# Side-chain replacements in a nanobody against a Paenibacillus phosphopantetheine-binding protein

The site on this Paenibacillus phosphopantetheine-binding protein posed a problem of mixed chemistry. Its nonpolar residues, V30, I68 and M69 in loops and F71 in a helix, lay among the polar Q66 and the charged D28, R33, R65 and E72. A binder had to cover the nonpolar surface without burying charges unpaired. All structures and changes in binding described here were computed, and none was checked experimentally.

Target sequence: MGNVEQIVLNSYRKVLEDSGRDTNVSLDVVIGRNTGLDSLGLVNLMVEIEEALDITLESVLIEIRQSIMLFELVPLVERALKESMS

Starting nanobody: QVQLVESGGGLVQAGDSLRLSCAASGLTSSPYAMGWFRQAPGREREFVASIRNDGTASYGTDSVKGRFAISRDNAKNTMYLQMNSLKPEDTAVYYCAAVVRTSGGGSYRYWGQGTQVTVSS

Residues were numbered sequentially along each chain, not by an antibody scheme. Initially, nanobody Y32, A33, S50, R52 and V99 covered the nonpolar patch, while E44, R101 and R109 paired with target R65, D28 and E72, respectively. Each mutant was compared with the baseline, the best design up to that point. All replacements were in the nanobody.

## S58I

S58 in CDR2 only grazed target V30 and I31. With isoleucine there, computed binding went down sharply, and no reliable pose was found. The branched side chain may have been too bulky for this edge of the site.

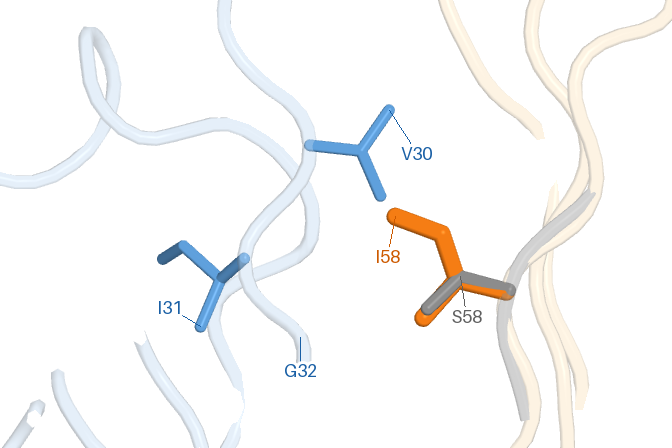
S58I overlaid on the baseline pose near target V30, I31 and G32, with the old side chain gray, the new one orange and target residues blue. The close-ups each come from a single predicted structure, whose polar contacts are dashed; the description keeps to bonds found in a majority of the models.

## A97K/R109K

In CDR3, A97 had no persistent contact, whereas R109 hydrogen-bonded to the backbone of target Q66, packed against I68 and paired with E72. Computed binding went up, and this mutant became the baseline. K97 took over the hydrogen bond and salt bridge, K109 only brushed E72, and nanobody A33 and F47 gained contact with I68. Position 97 may have presented the charge better, although the replacements were not separated.

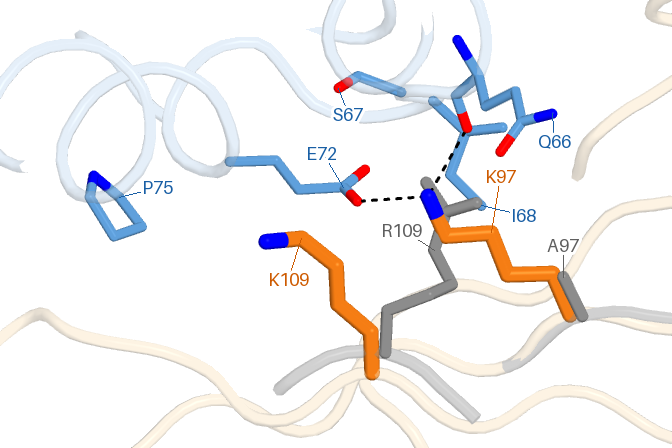
A97K/R109K with target Q66, I68 and E72.

## Y59F

Y59 in CDR2 had no lasting target contact. Removing its hydroxyl left computed binding essentially unchanged, and the baseline was retained. F59 barely reached target R33, consistent with a peripheral role.

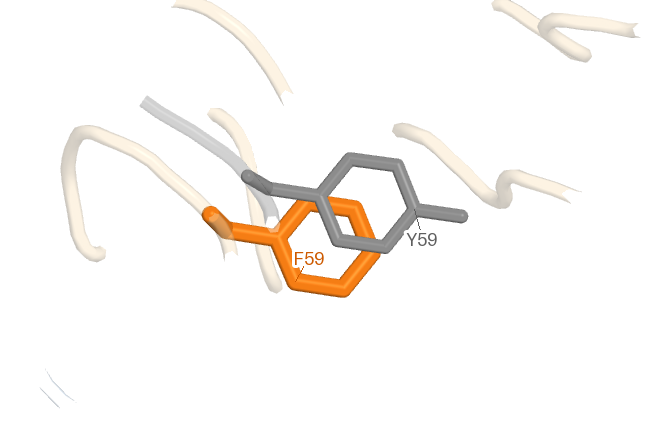
Y59F, with no target residue close enough to be drawn.

## K97A/G106L

In CDR3, K97 bonded to the target's Q66 backbone and E72, while G106 made no stable contact. The pair was computed to be strongly unfavorable and gave no credible pose. Losing the lysine, with R109 already gone, probably left E72 poorly paired, though leucine could also have distorted the loop.

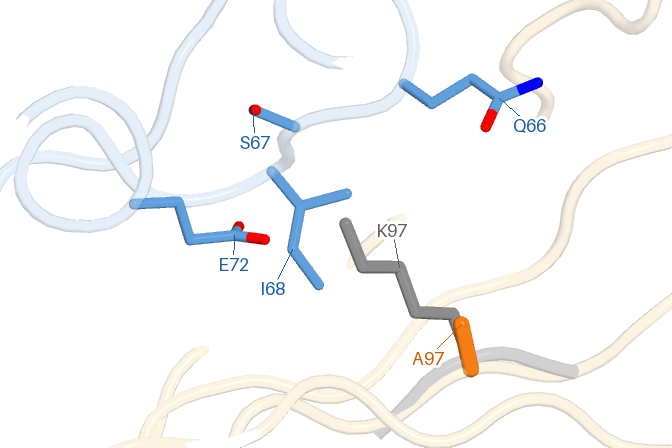
K97A overlaid on the baseline pose near target Q66, I68 and E72.

## T56G

T56 in CDR2 lightly touched target V30. Glycine was computed to be neutral and was not adopted. G56 made no steady contact. Elsewhere, nanobody K97 gained I68 and K109 paired with target E63, while A33 and F47 lost I68 and R52 lost a hydrogen bond to the D28 backbone. These changes may have offset one another.

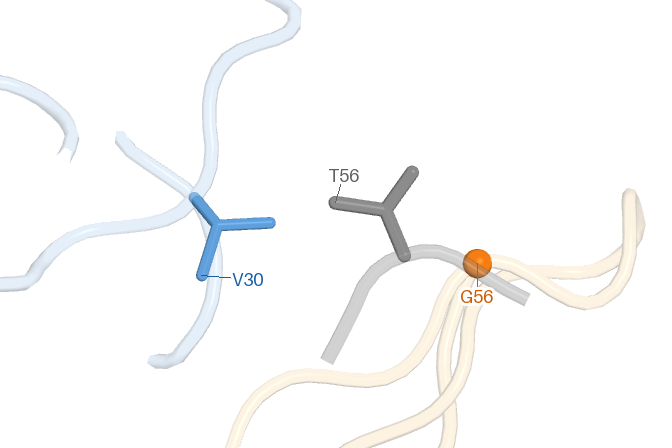
T56G beside target V30.

## G35S

G35 in CDR1 was in marginal contact with target I68. Serine lowered computed binding greatly, leaving no dependable pose. Even a small side chain may have intruded on the space that I68 occupied.

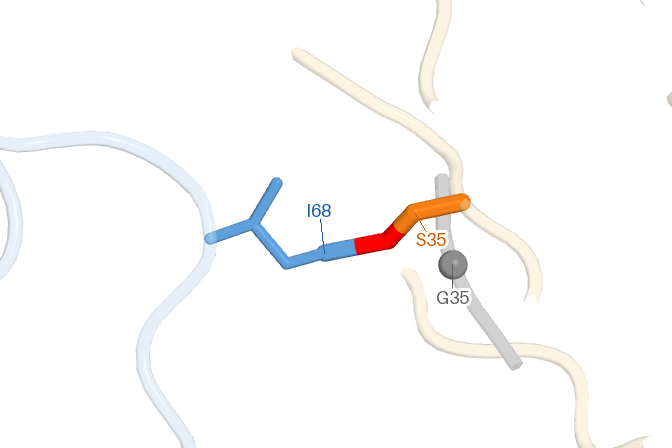
G35S beside target I68.

## K97R/V99P

K97 engaged the target's Q66 backbone and E72, and V99, also in CDR3, packed against I68, F71 and E72. Computed binding fell steeply, and the complex could not be modelled with confidence. Arginine might have fitted poorly despite its charge, or proline might have bent the loop.

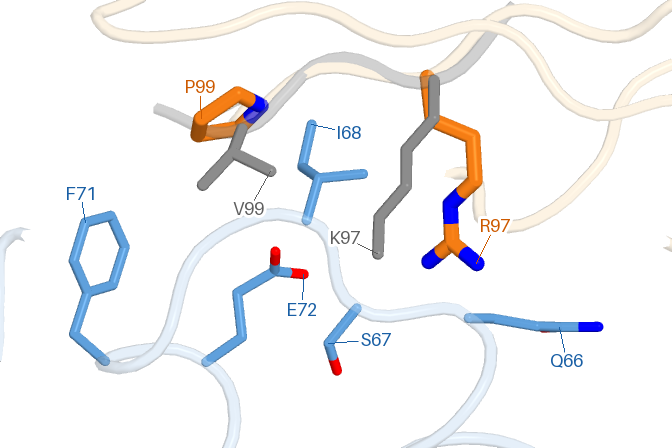
K97R/V99P overlaid on the baseline pose near target Q66, I68, F71 and E72.

## A33V

A33 in CDR1 lay against target I68 and M69. Valine was computed to be strongly favorable and entered the baseline. V33 contacted only M69, but nanobody K97 now packed against I68 and S58 against V30. R52 exchanged its V30 contact and its hydrogen bond to the D28 backbone for a salt bridge with D28, and Y32 left M69. The added methyl groups probably fitted the methionine better and reseated the neighboring residues.

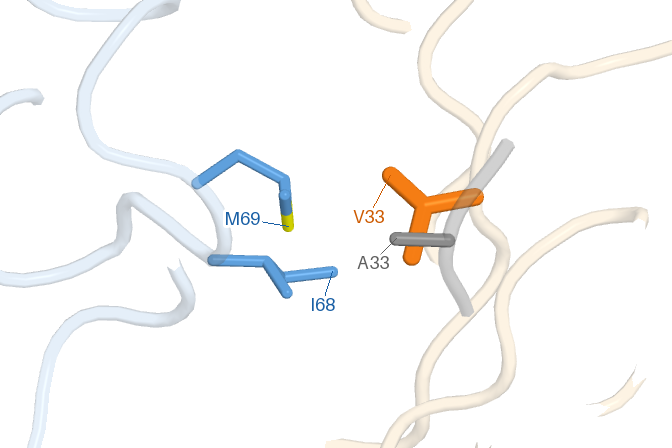
A33V with target I68 and M69.

## V33R/V99R

V33 rested on target M69, and V99 on F71 and E72. With arginine at both positions, computed binding went down drastically and no convincing pose remained. Long, charged side chains probably suited this largely nonpolar surface poorly, although neither was tested alone.

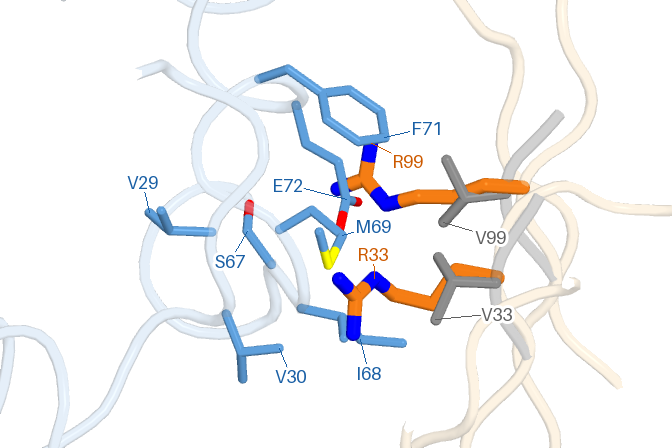
V33R/V99R overlaid on the baseline pose near target I68, M69, F71 and E72.

## S50L

S50 in CDR2 packed against target I68. Leucine was computed to be highly unfavorable, and its pose was unresolved. Although its chemistry matched the isoleucine, it may have lacked room beside nanobody V33.

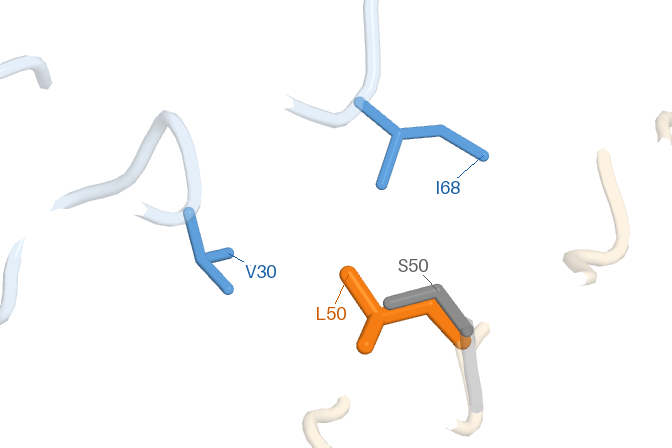
S50L with target V30 and I68.

## K109P

In the current baseline, K109 of CDR3 packed against target E63 and formed a salt bridge with it. Proline raised computed binding and was carried forward. P109 only skimmed E72, so contacts did not explain the gain. Proline may have stiffened CDR3 in a suitable shape.

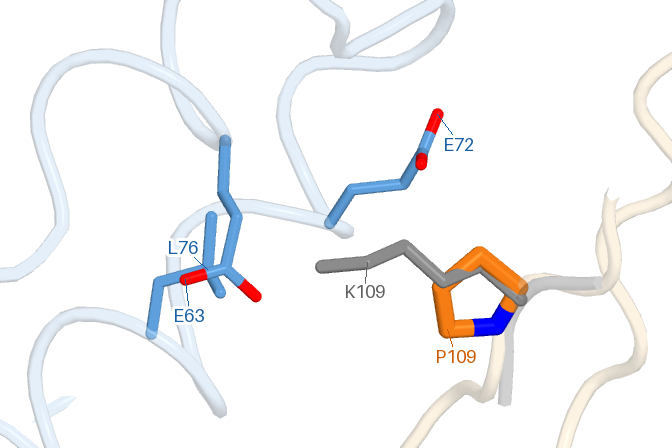
K109P with target E63, E72 and L76.

## S50A/K97T

S50 and K97 both touched target I68, and K97 also bonded to the Q66 backbone and E72. Computed binding dropped by a large margin, with no trustworthy pose. Threonine, short and uncharged, could hardly have reproduced the lysine's interactions, but a contribution from S50A was not excluded.

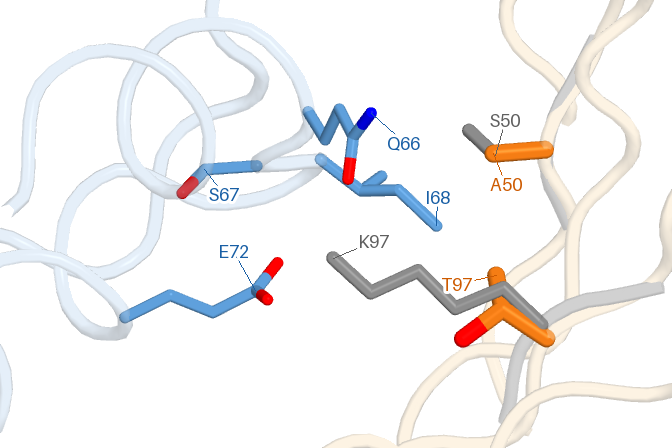
S50A/K97T overlaid on the baseline pose near target Q66, I68 and E72.

## V99N

V99 lay against target F71 and E72. Asparagine was computed to be strongly unfavorable, and no reliable complex emerged. As the two side chains were similar in size, the result suggested a need for nonpolar, branched packing against F71, consistent with the earlier proline and arginine mutants.

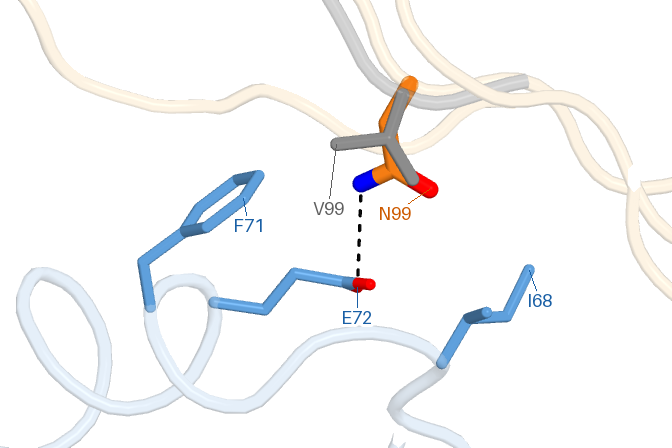
V99N with target I68, F71 and E72.

## Y32S/S50A

Y32 in CDR1 hydrogen-bonded to target D28 and packed against D28 and F71, while S50 touched I68. Computed binding went down. A50 kept the I68 contact, but S32 lost D28 and scarcely reached F71, making loss of the tyrosine the likelier cause. The retained pose also pointed to K97T as the main problem in S50A/K97T.

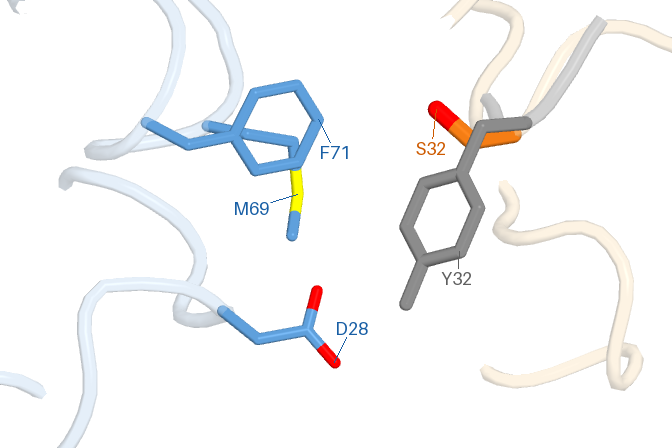
Y32S with target D28, M69 and F71.

## S107D

S107 in CDR3 packed against target F71. Aspartate was computed to be unfavorable. D107 kept that contact, but its carboxylate was probably costly to desolvate beside the ring and may have been repelled by target E72.

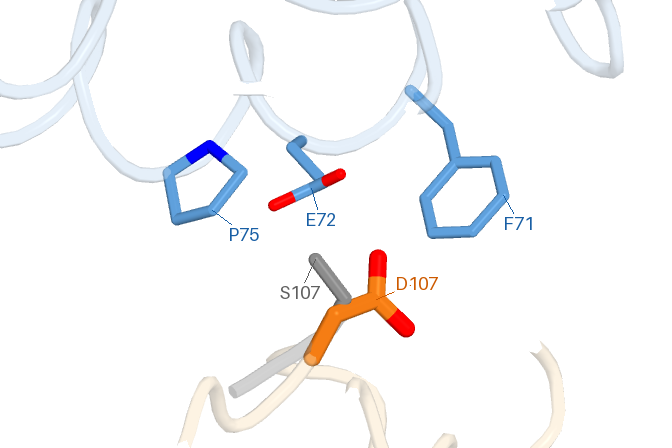
S107D with target F71, E72 and P75.

## R101I

R101 in CDR3 lay against target F71 in this baseline. Computed binding went down markedly with isoleucine. I101 still touched F71, but the nanobody's pose shifted. Arginine's reach, or its charge near target D28, may have helped orient the nanobody.

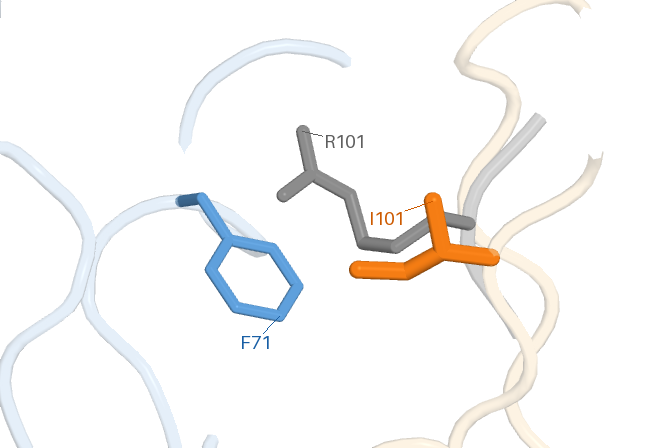
R101I beside target F71.

## Y32W/R52S

Y32 hydrogen-bonded to target D28 and contacted F71, and R52 in CDR2 formed a salt bridge with D28. The combination lowered computed binding. W32 packed against D28, M69 and F71 without the hydrogen bond, S52 made no steady contact, and nanobody S58 lost V30. R101 picked up a salt bridge to D28, but this apparently did not make up for the losses.

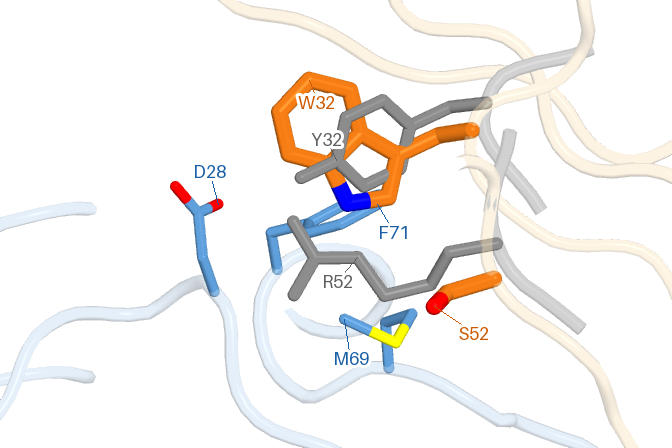
Y32W/R52S with target D28, M69 and F71.

## V33A/S50K

V33 contacted target M69, and S50 contacted I68. This mutant was computed to be very unfavorable. A33 touched I68 and M69, while K50 reached V30 and I68 and hydrogen-bonded to the I31 backbone. Nanobody Y32 and R52 regained contacts they had made before A33V, but F37 and F47 lost I68 and S58 lost V30. The reversion probably gave up valine's benefit, and lysine may have displaced the framework packing.

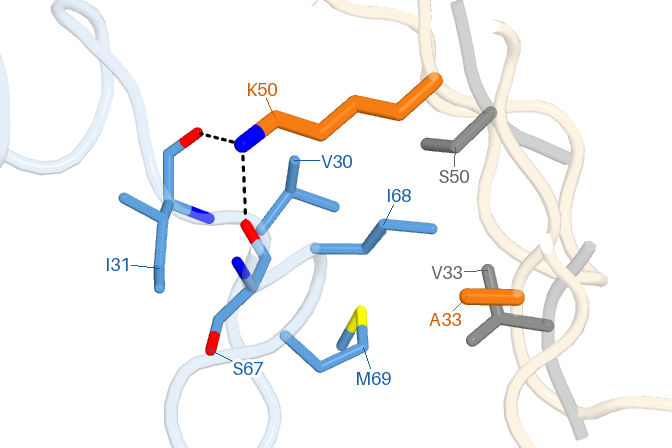
V33A/S50K with target V30, I31, I68 and M69.

## S107I

S107 touched target F71. With isoleucine, computed binding stayed about level, and the baseline stood. I107 reached F71, E72 and P75, so broader contact at this edge brought no predicted benefit.

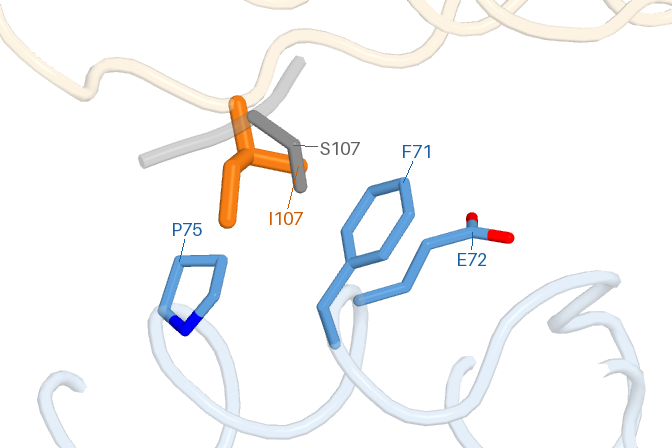
S107I with target F71, E72 and P75.

## Final design and site requirements

The best design carried A33V/A97K/R109P relative to the start. Its computed binding was far higher, and its interface was predicted with confidence.

Final nanobody: QVQLVESGGGLVQAGDSLRLSCAASGLTSSPYVMGWFRQAPGREREFVASIRNDGTASYGTDSVKGRFAISRDNAKNTMYLQMNSLKPEDTAVYYCKAVVRTSGGGSYPYWGQGTQVTVSS

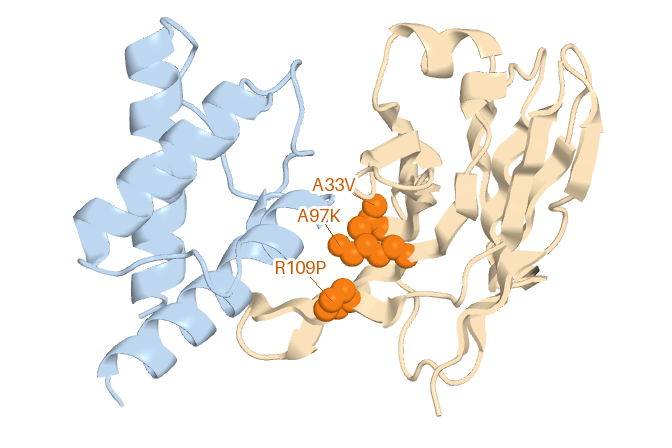
The final complex, with the target pale blue, the nanobody pale orange and side chains that differ from the start as orange spheres.

The predictions favored compact nonpolar side chains over the center of the site, with nanobody V33 on target M69 and V99 on F71. Target I68 was best accommodated by glycine at 35 and a small residue at 50, with framework F37 and F47 alongside, while F37 and W111 covered Q66.

Around this center, the preferred designs used K97 to pair with target E72 and the Q66 backbone, Y32 and R52 to hold D28, and R101 against F71. Framework D62 paired with target R33 but was not varied. Proline was favored over lysine at 109, despite making little contact.

The predictions argued against added bulk at 35, 50 and 58, a polar residue at 99, isoleucine at 101 and a negative charge at 107. Every mutant that replaced K97 also fared much worse, though each carried a second replacement. T56G, Y59F and S107I were tolerated without computed gain.